Mutations in a minibinder against a DUF305 domain-containing protein

The target was a DUF305 domain-containing protein from Betaproteobacteria.

Target sequence: MAPMHKGTAGPHDMKASMMMGMDGMQKMPMSGDTDKDFAMMMKLHHQQALNMAELELANGKSAEMKAMARQIIAAQKKEIAQFDKWLAKQK

Starting binder sequence: SKARKRRLRIEITRVKLQILFLKDMLKIVKRYYNKAFRDVMRSKREKAPEKKRRDDQYALDVFQDMINIVLAALAQQYVELAATQAAYAN

In silico complex, binder last:
């Protein structure tokens, strides 16, 4: 996804990010292997949540919401890495 | 046929995963909505400049739109789940 062209990251950009993530998850092909399908869907969902949390850090003013966003970012990155490691072993 | 039942099982799994993730998305968007709602109330109470009040209202409206989109998607997935489960049983 290209960088924001309007000079601000705000509610419009969060909605756009959510819509792109929902579209990607809807279009993801199913392998028929429940474990692979779960791992791939979880990874995509985590990437979408990570994108929204980074928009909060860039543009948010609430210390509470920014703290939540930092926790989300850290947890999502860790879980994405775990899913990637597991997926790399599957054939 | 067995091929049909297998395809329907895969579809049921896909829909269930979509429901799980939409519920989590709704939880996240509701937190952004709640913050935007507080901002609107604060800017109105403090009689903030018109631009600030307008910007706060825009944010609230966008997060409301996002909640409505997720709720509609959830409703659609529940309908799909029921239809697919009924097809699988036949």

All structures and binding effects described here were predicted by computation rather than measured in a laboratory.

1. F63L, in binder helix 2, ranked about level with the starting design. The phenylalanine had rested against target P11 and M14, whereas the smaller leucine found no steady partner. Those ring contacts apparently counted for little at this stage, and F63 was kept.

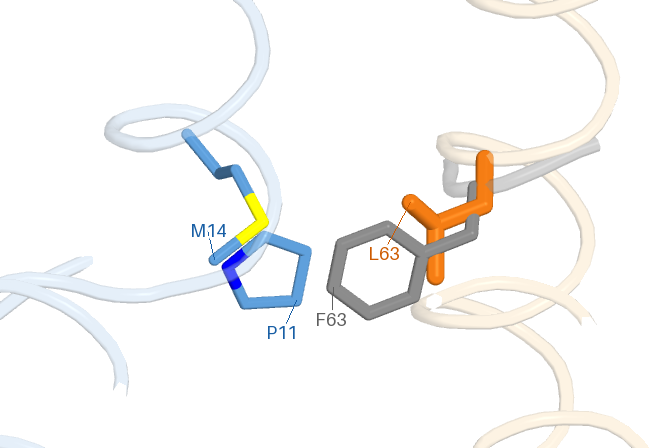
Binder mutation F63L, with the old side chain in gray, the new one in orange and target P11 and M14 in blue. In every panel, a dashed line is a polar contact in that particular model; some don't hold up in repeat predictions, and the text doesn't count them.

2. A73E, further along helix 2, was expected to leave affinity about unchanged. Glutamate lay against target M22, which alanine had only grazed. Elsewhere, binder Q18 lost its hydrogen bond to the target M25 backbone and binder Y32 lost contact with target M52, possibly cancelling the gain. Alanine stayed.

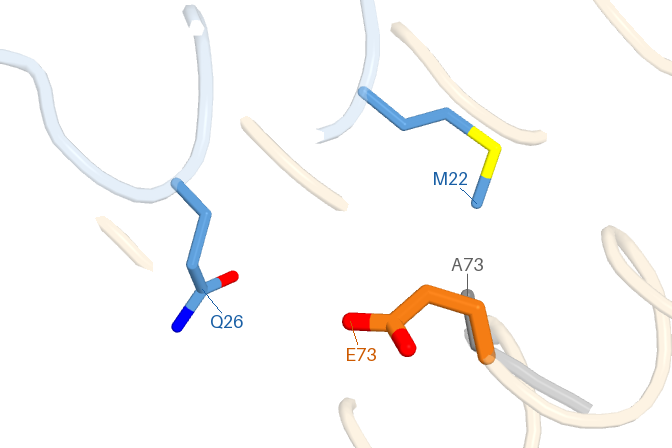
A73E beside target M22 and Q26.

3. D24G, in helix 1, ranked far higher and became the best design so far. Aspartate had pressed against target H45 and hydrogen-bonded to it; glycine bonded to the same histidine through its backbone. Nearby, binder L20, F21 and L22 gained contacts with target F38, L44 and M25, respectively. Removing a charged group that is costly to bury may have let this stretch of helix settle against the hydrophobic surface.

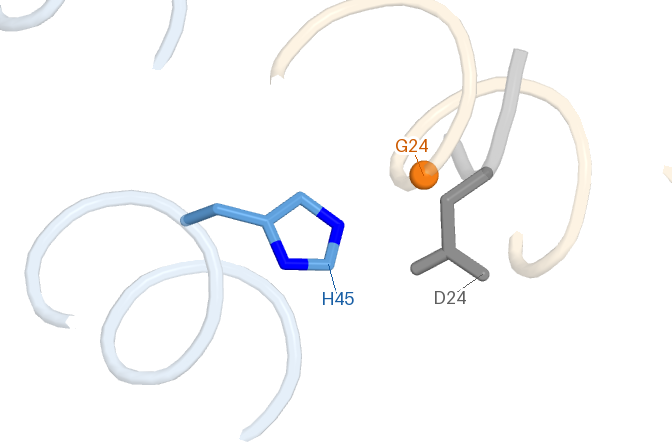
D24G next to target H45.

4. I28L, made in helix 1 with G24 now in place, left the ranking about where it was. Isoleucine touched target A49, and leucine reached both A49 and M52. The site seemed to accept either hydrophobic shape, and the mutation was not carried forward.

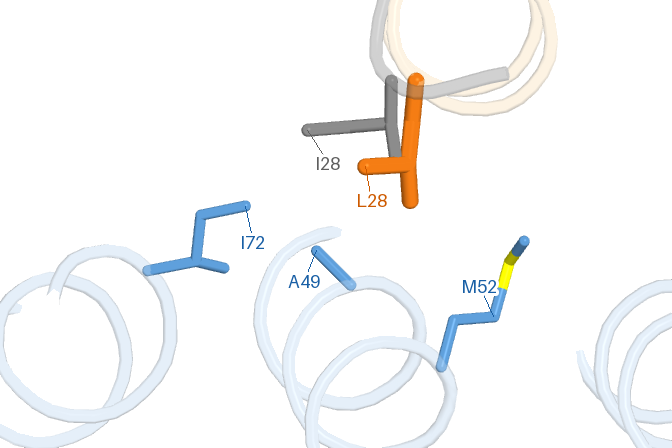
I28L among target A49, M52 and I72.

5. Y58E, in helix 2, made no clear difference to predicted affinity. Tyrosine had only brushed target H12, while glutamate hydrogen-bonded to target T8 and H12, and binder V62 also gained contact with that histidine. Such bonds compete with water, which may explain the lack of benefit. Y58 was retained.

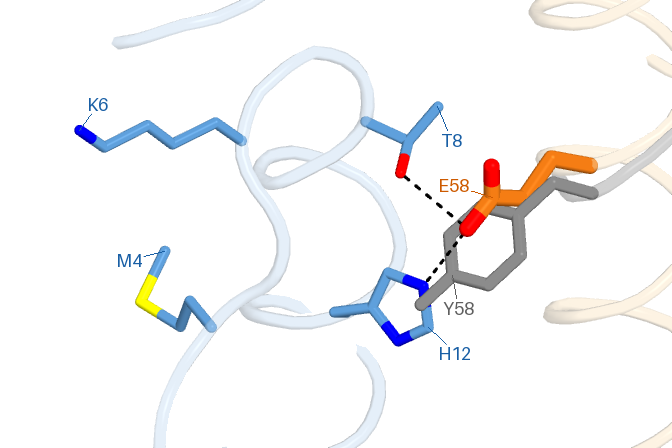
Y58E with target M4, K6, T8 and H12.

6. The helix 2 candidate D55E ranked lower and was dropped. Aspartate had marginal contact with target K6, and the longer glutamate leaned on target T8 instead. Over in helix 1, the backbone hydrogen bond between binder M25 and target H45 disappeared. Even with its charge preserved, the mutation may have shifted how the binder sat.

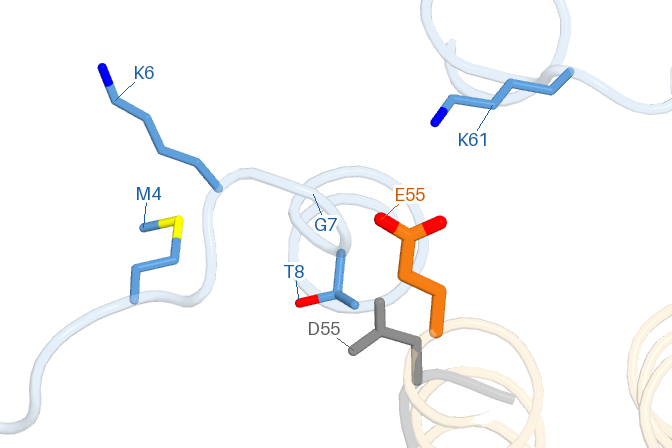
D55E near target M4, K6, G7, T8 and K61.

7. With D39Y, in helix 1, the candidate ranked alongside the best design so far. Aspartate had no steady target partner in this background, and tyrosine formed a hydrogen bond to S62 in a target loop. The added bond brought no evident advantage, so D39 remained.

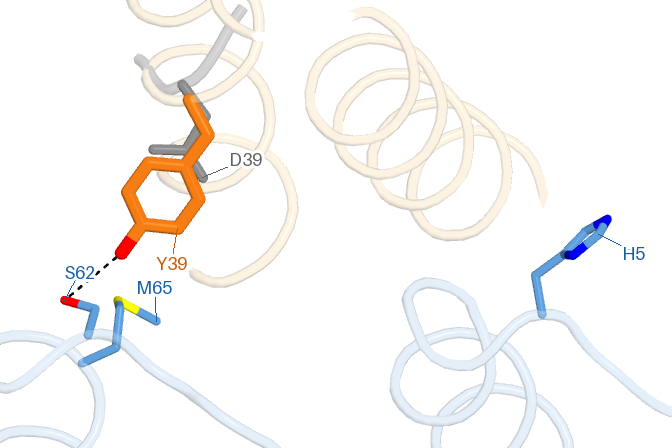
D39Y alongside target H5, S62 and M65.

8. F21M, in helix 1, was expected to reduce affinity. The ring had contacted target G21, M22, M25, M41, L44 and H45. Methionine kept target M25, M41 and H45 and added M42, but binder Q18 and L22 lost packing against target methionines, although binder M25 gained some. The broad, rigid ring probably filled this patch and supported its neighbors better than a flexible chain could. F21 was kept.

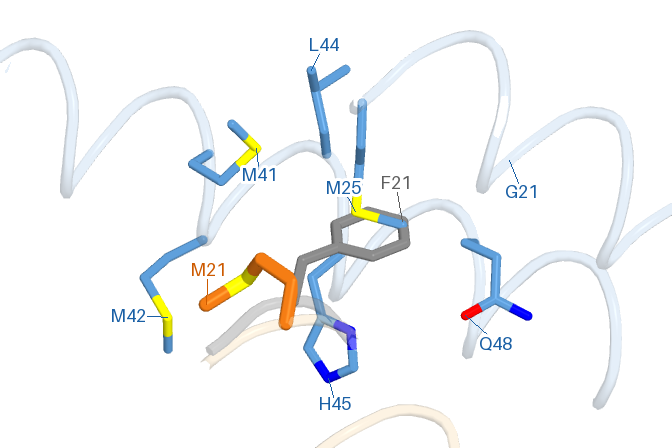
F21M surrounded by target G21, M25, M41, M42, L44, H45 and Q48.

9. M66D, in helix 2, ranked lower and was set aside. Methionine had lain across target M14, K15 and M18. Aspartate formed a salt bridge with target K15 but gave up M14, while binder V62 and I69 lost contact with target K15 and M19, respectively. The ion pair apparently could not repay the cost of placing a charge in a largely nonpolar patch.

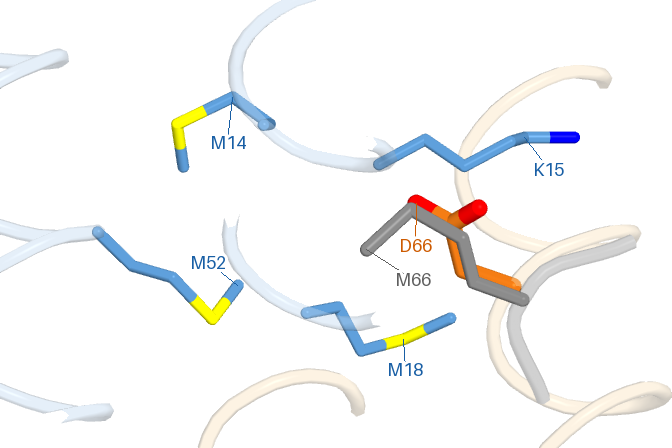
M66D with target M14, K15, M18 and M52.

10. Predicted affinity held roughly steady with V70L in helix 2. Leucine preserved valine's contact with target M18 and extended to target M22, and binder M25 gained packing against target H45. There seemed to be room for a larger hydrophobic residue but no reward for it, and valine stayed.

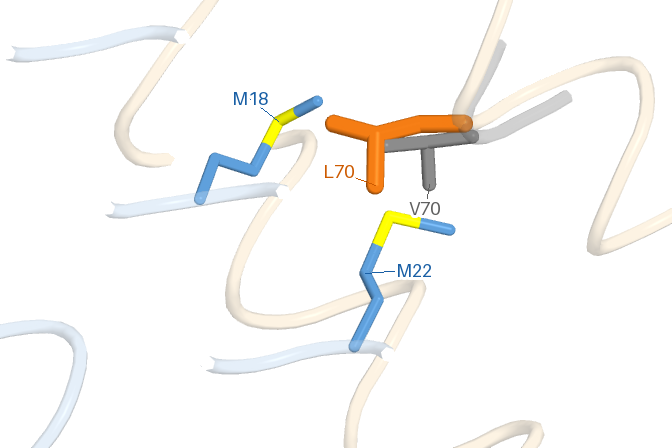
V70L beside target M18 and M22.

11. L22Y, in helix 1, ranked about the same and was not adopted. Like leucine, tyrosine sat against target M22 and M25, and it added a hydrogen bond to target Q26. This may have been an even trade, since binder Q18 lost its bond to the target M25 backbone and binder F21 lost contact with target G21.

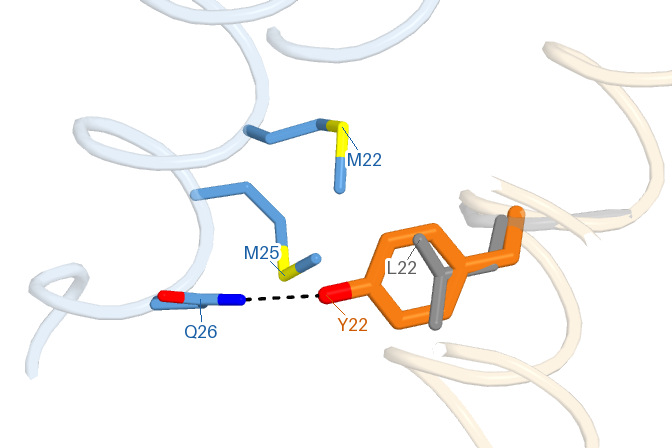
L22Y next to target M22, M25 and Q26.

12. D56F, in helix 2, was expected neither to enhance nor to reduce affinity. Neither side chain made lasting contact with the target, which probably explains why so large a change in chemistry mattered so little. D56 remained.

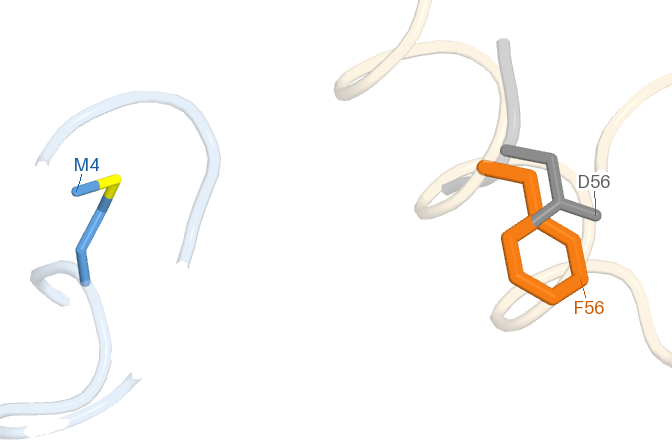
D56F shown with target M4.

13. G24Y, in helix 1, ranked far lower, and glycine was kept. Tyrosine reached target A49, but the backbone hydrogen bond to target H45 was gone. Binder L17, L20 and F21 lost contact with target D37, F38 and M41, respectively, while F21 picked up target Q48. The bulky ring likely wedged this part of the helix away from its seat.

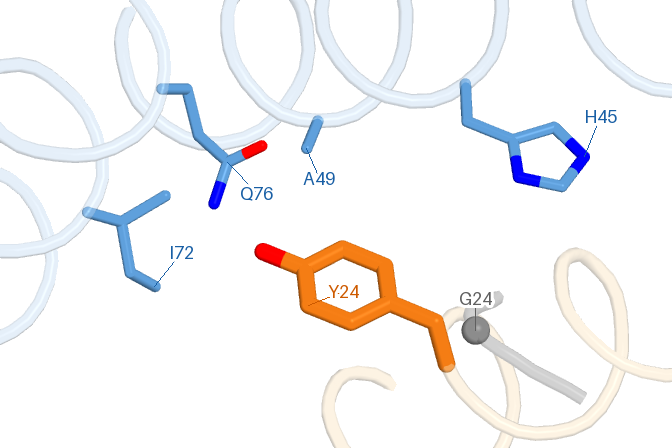
G24Y among target H45, A49, I72 and Q76.

14. G24L, at the same position, ranked about level with the best design so far. Leucine replaced the backbone hydrogen bond with packing against target M42 and H45. A moderately sized nonpolar side chain could evidently fit, suggesting that aspartate's drawback had been more its polarity than its size. G24 stayed.

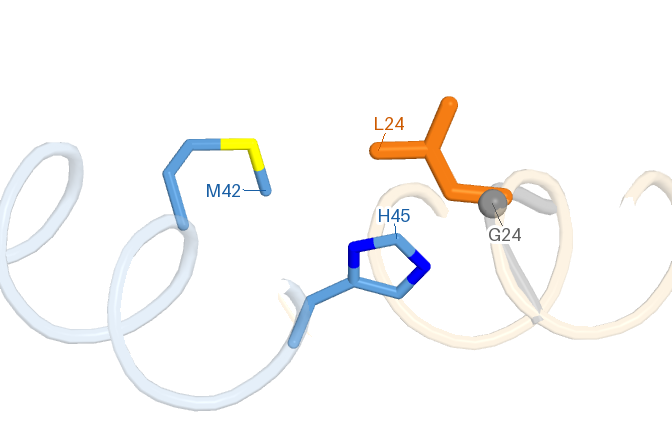
G24L beside target M42 and H45.

15. K35V, later in helix 1, was expected to enhance affinity and joined D24G in the best design so far. Lysine had contacted only target M65, whereas valine nestled against target E64, M65 and M68. Binder F63 also reached target M65, and binder D39 hydrogen-bonded to target S62. A compact nonpolar residue seemed to suit this methionine-rich stretch, even though D39 came close to the like charge of target E64 and binder M66 lost target M14.

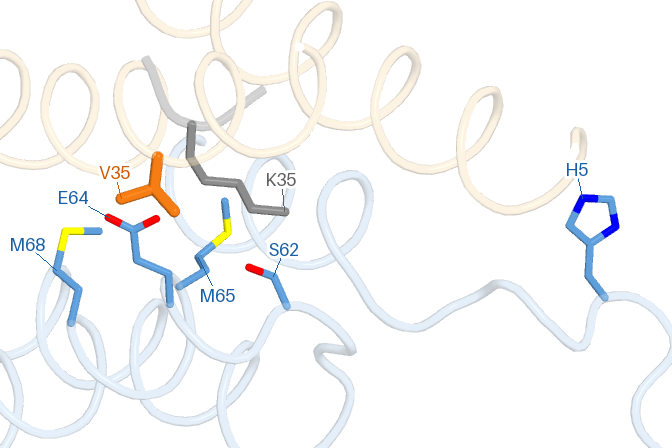
K35V with target H5, S62, E64, M65 and M68.

16. G24S, made in helix 1 of the V35 design, ranked lower and was discarded. Serine touched target H45 and hydrogen-bonded to it, much as aspartate had. Binder L20 lost target F38, and binder F21 lost target G21 and M41 while gaining M22. New contacts from binder T13 and Y58 did not compensate. Even a small polar side chain here appeared to disturb the neighboring packing.

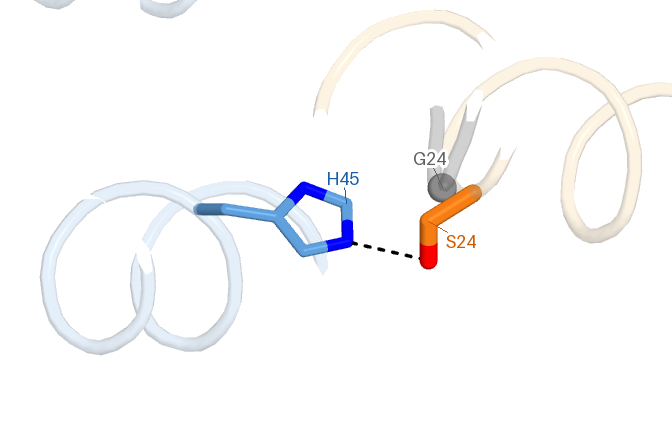
G24S next to target H45.

17. The ranking hardly moved with I28T in helix 1. In this background isoleucine rested on target I72, which the smaller, more polar threonine only skimmed. Together with the leucine candidate, this suggested that position 28 was tolerant and contributed little. I28 was retained.

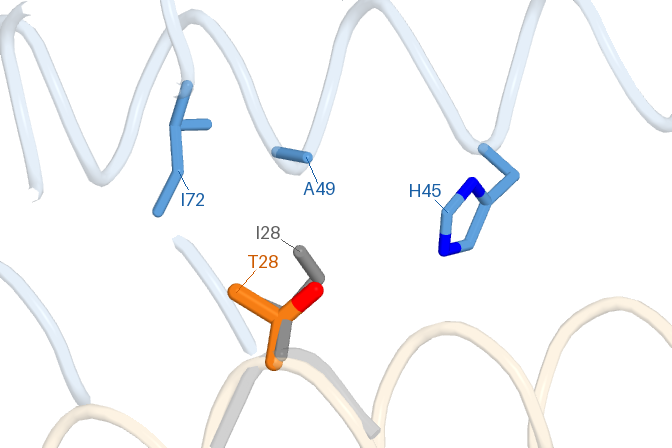
I28T near target H45, A49 and I72.

18. I69T, in helix 2, left expected affinity essentially as it was. Threonine held on to target M18 and M19 but not M22. Binder M66 regained target M14 while binder V62 lost target K15, so the small rearrangements may have balanced out. Isoleucine stayed.

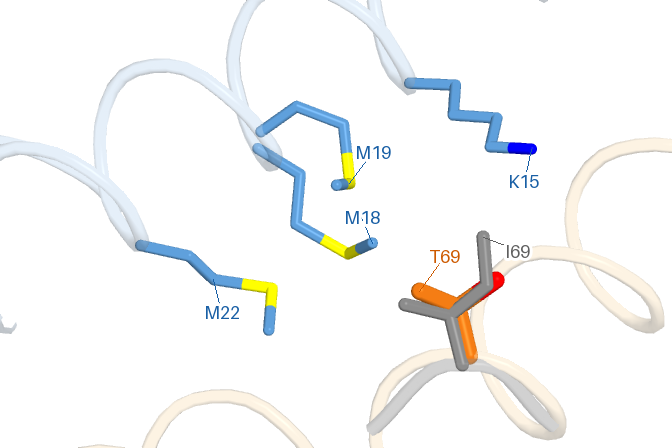
I69T alongside target K15, M18, M19 and M22.

19. I10V, early in helix 1, ranked about the same and was not taken forward. Isoleucine had touched M30 and G32 in a target loop, and the shorter valine kept only M30. Elsewhere, binder Y58 gained contact with target T8. The reach to target G32 appeared dispensable.

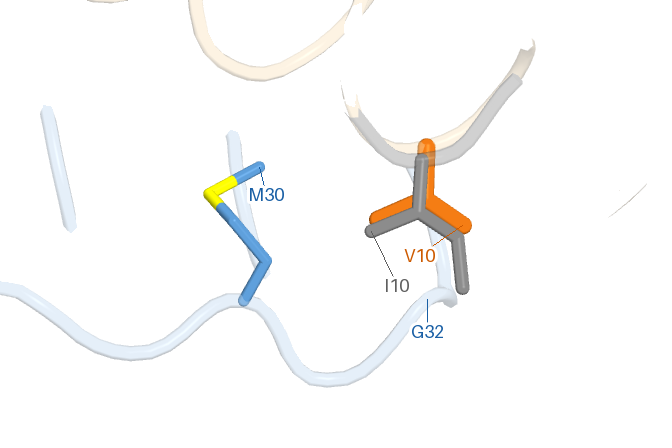
I10V beside target M30 and G32.

The best design overall carried D24G and K35V. It ranked far higher than the start, and its interface was predicted with confidence.

Final binder sequence: SKARKRRLRIEITRVKLQILFLKGMLKIVKRYYNVAFRDVMRSKREKAPEKKRRDDQYALDVFQDMINIVLAALAQQYVELAATQAAYAN

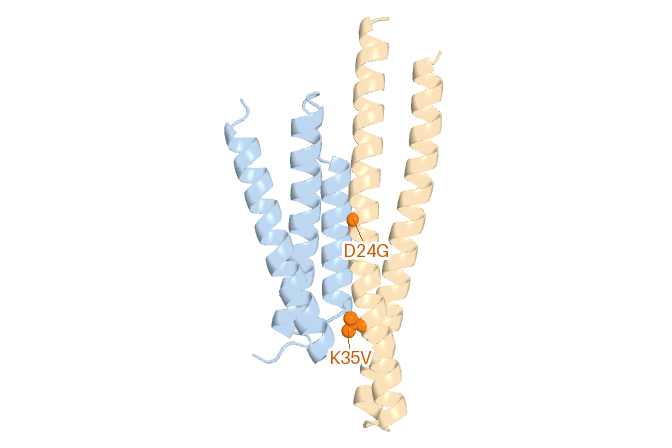
The whole final complex, with the target in pale blue, the binder in pale orange and the mutated positions, D24G and K35V, as orange spheres.

Taken together, the predictions favored a mostly nonpolar binder face laid over the target's methionine-rich helices. On binder helix 1, L17, L20, F21 and L22 covered the patch around target M22, M25, F38 and M41, with the aromatic ring preferred to methionine at position 21. Binder Y32 and V35 covered the region around target M65 and M68, where compact valine was preferred to lysine. On helix 2, position 66 favored hydrophobic methionine over aspartate, with binder I69 and V70 beside it on target M18. Salt bridges from binder D65 to target K15 and from binder R38 to target E64 accompanied this packing, though no candidate tested them directly.

Binder position 24, facing target H45, produced the largest predicted effects. It favored glycine and accepted leucine about equally, while positions 10, 22, 28, 69 and 70 tolerated the substitutions tried. The predictions argued against aspartate, serine or tyrosine at 24, a negative charge at 66 and glutamate at 55. They also gave no advantage to mutations that added hydrogen bonds at 22, 39 or 58, favoring close hydrophobic fit over extra polar contacts.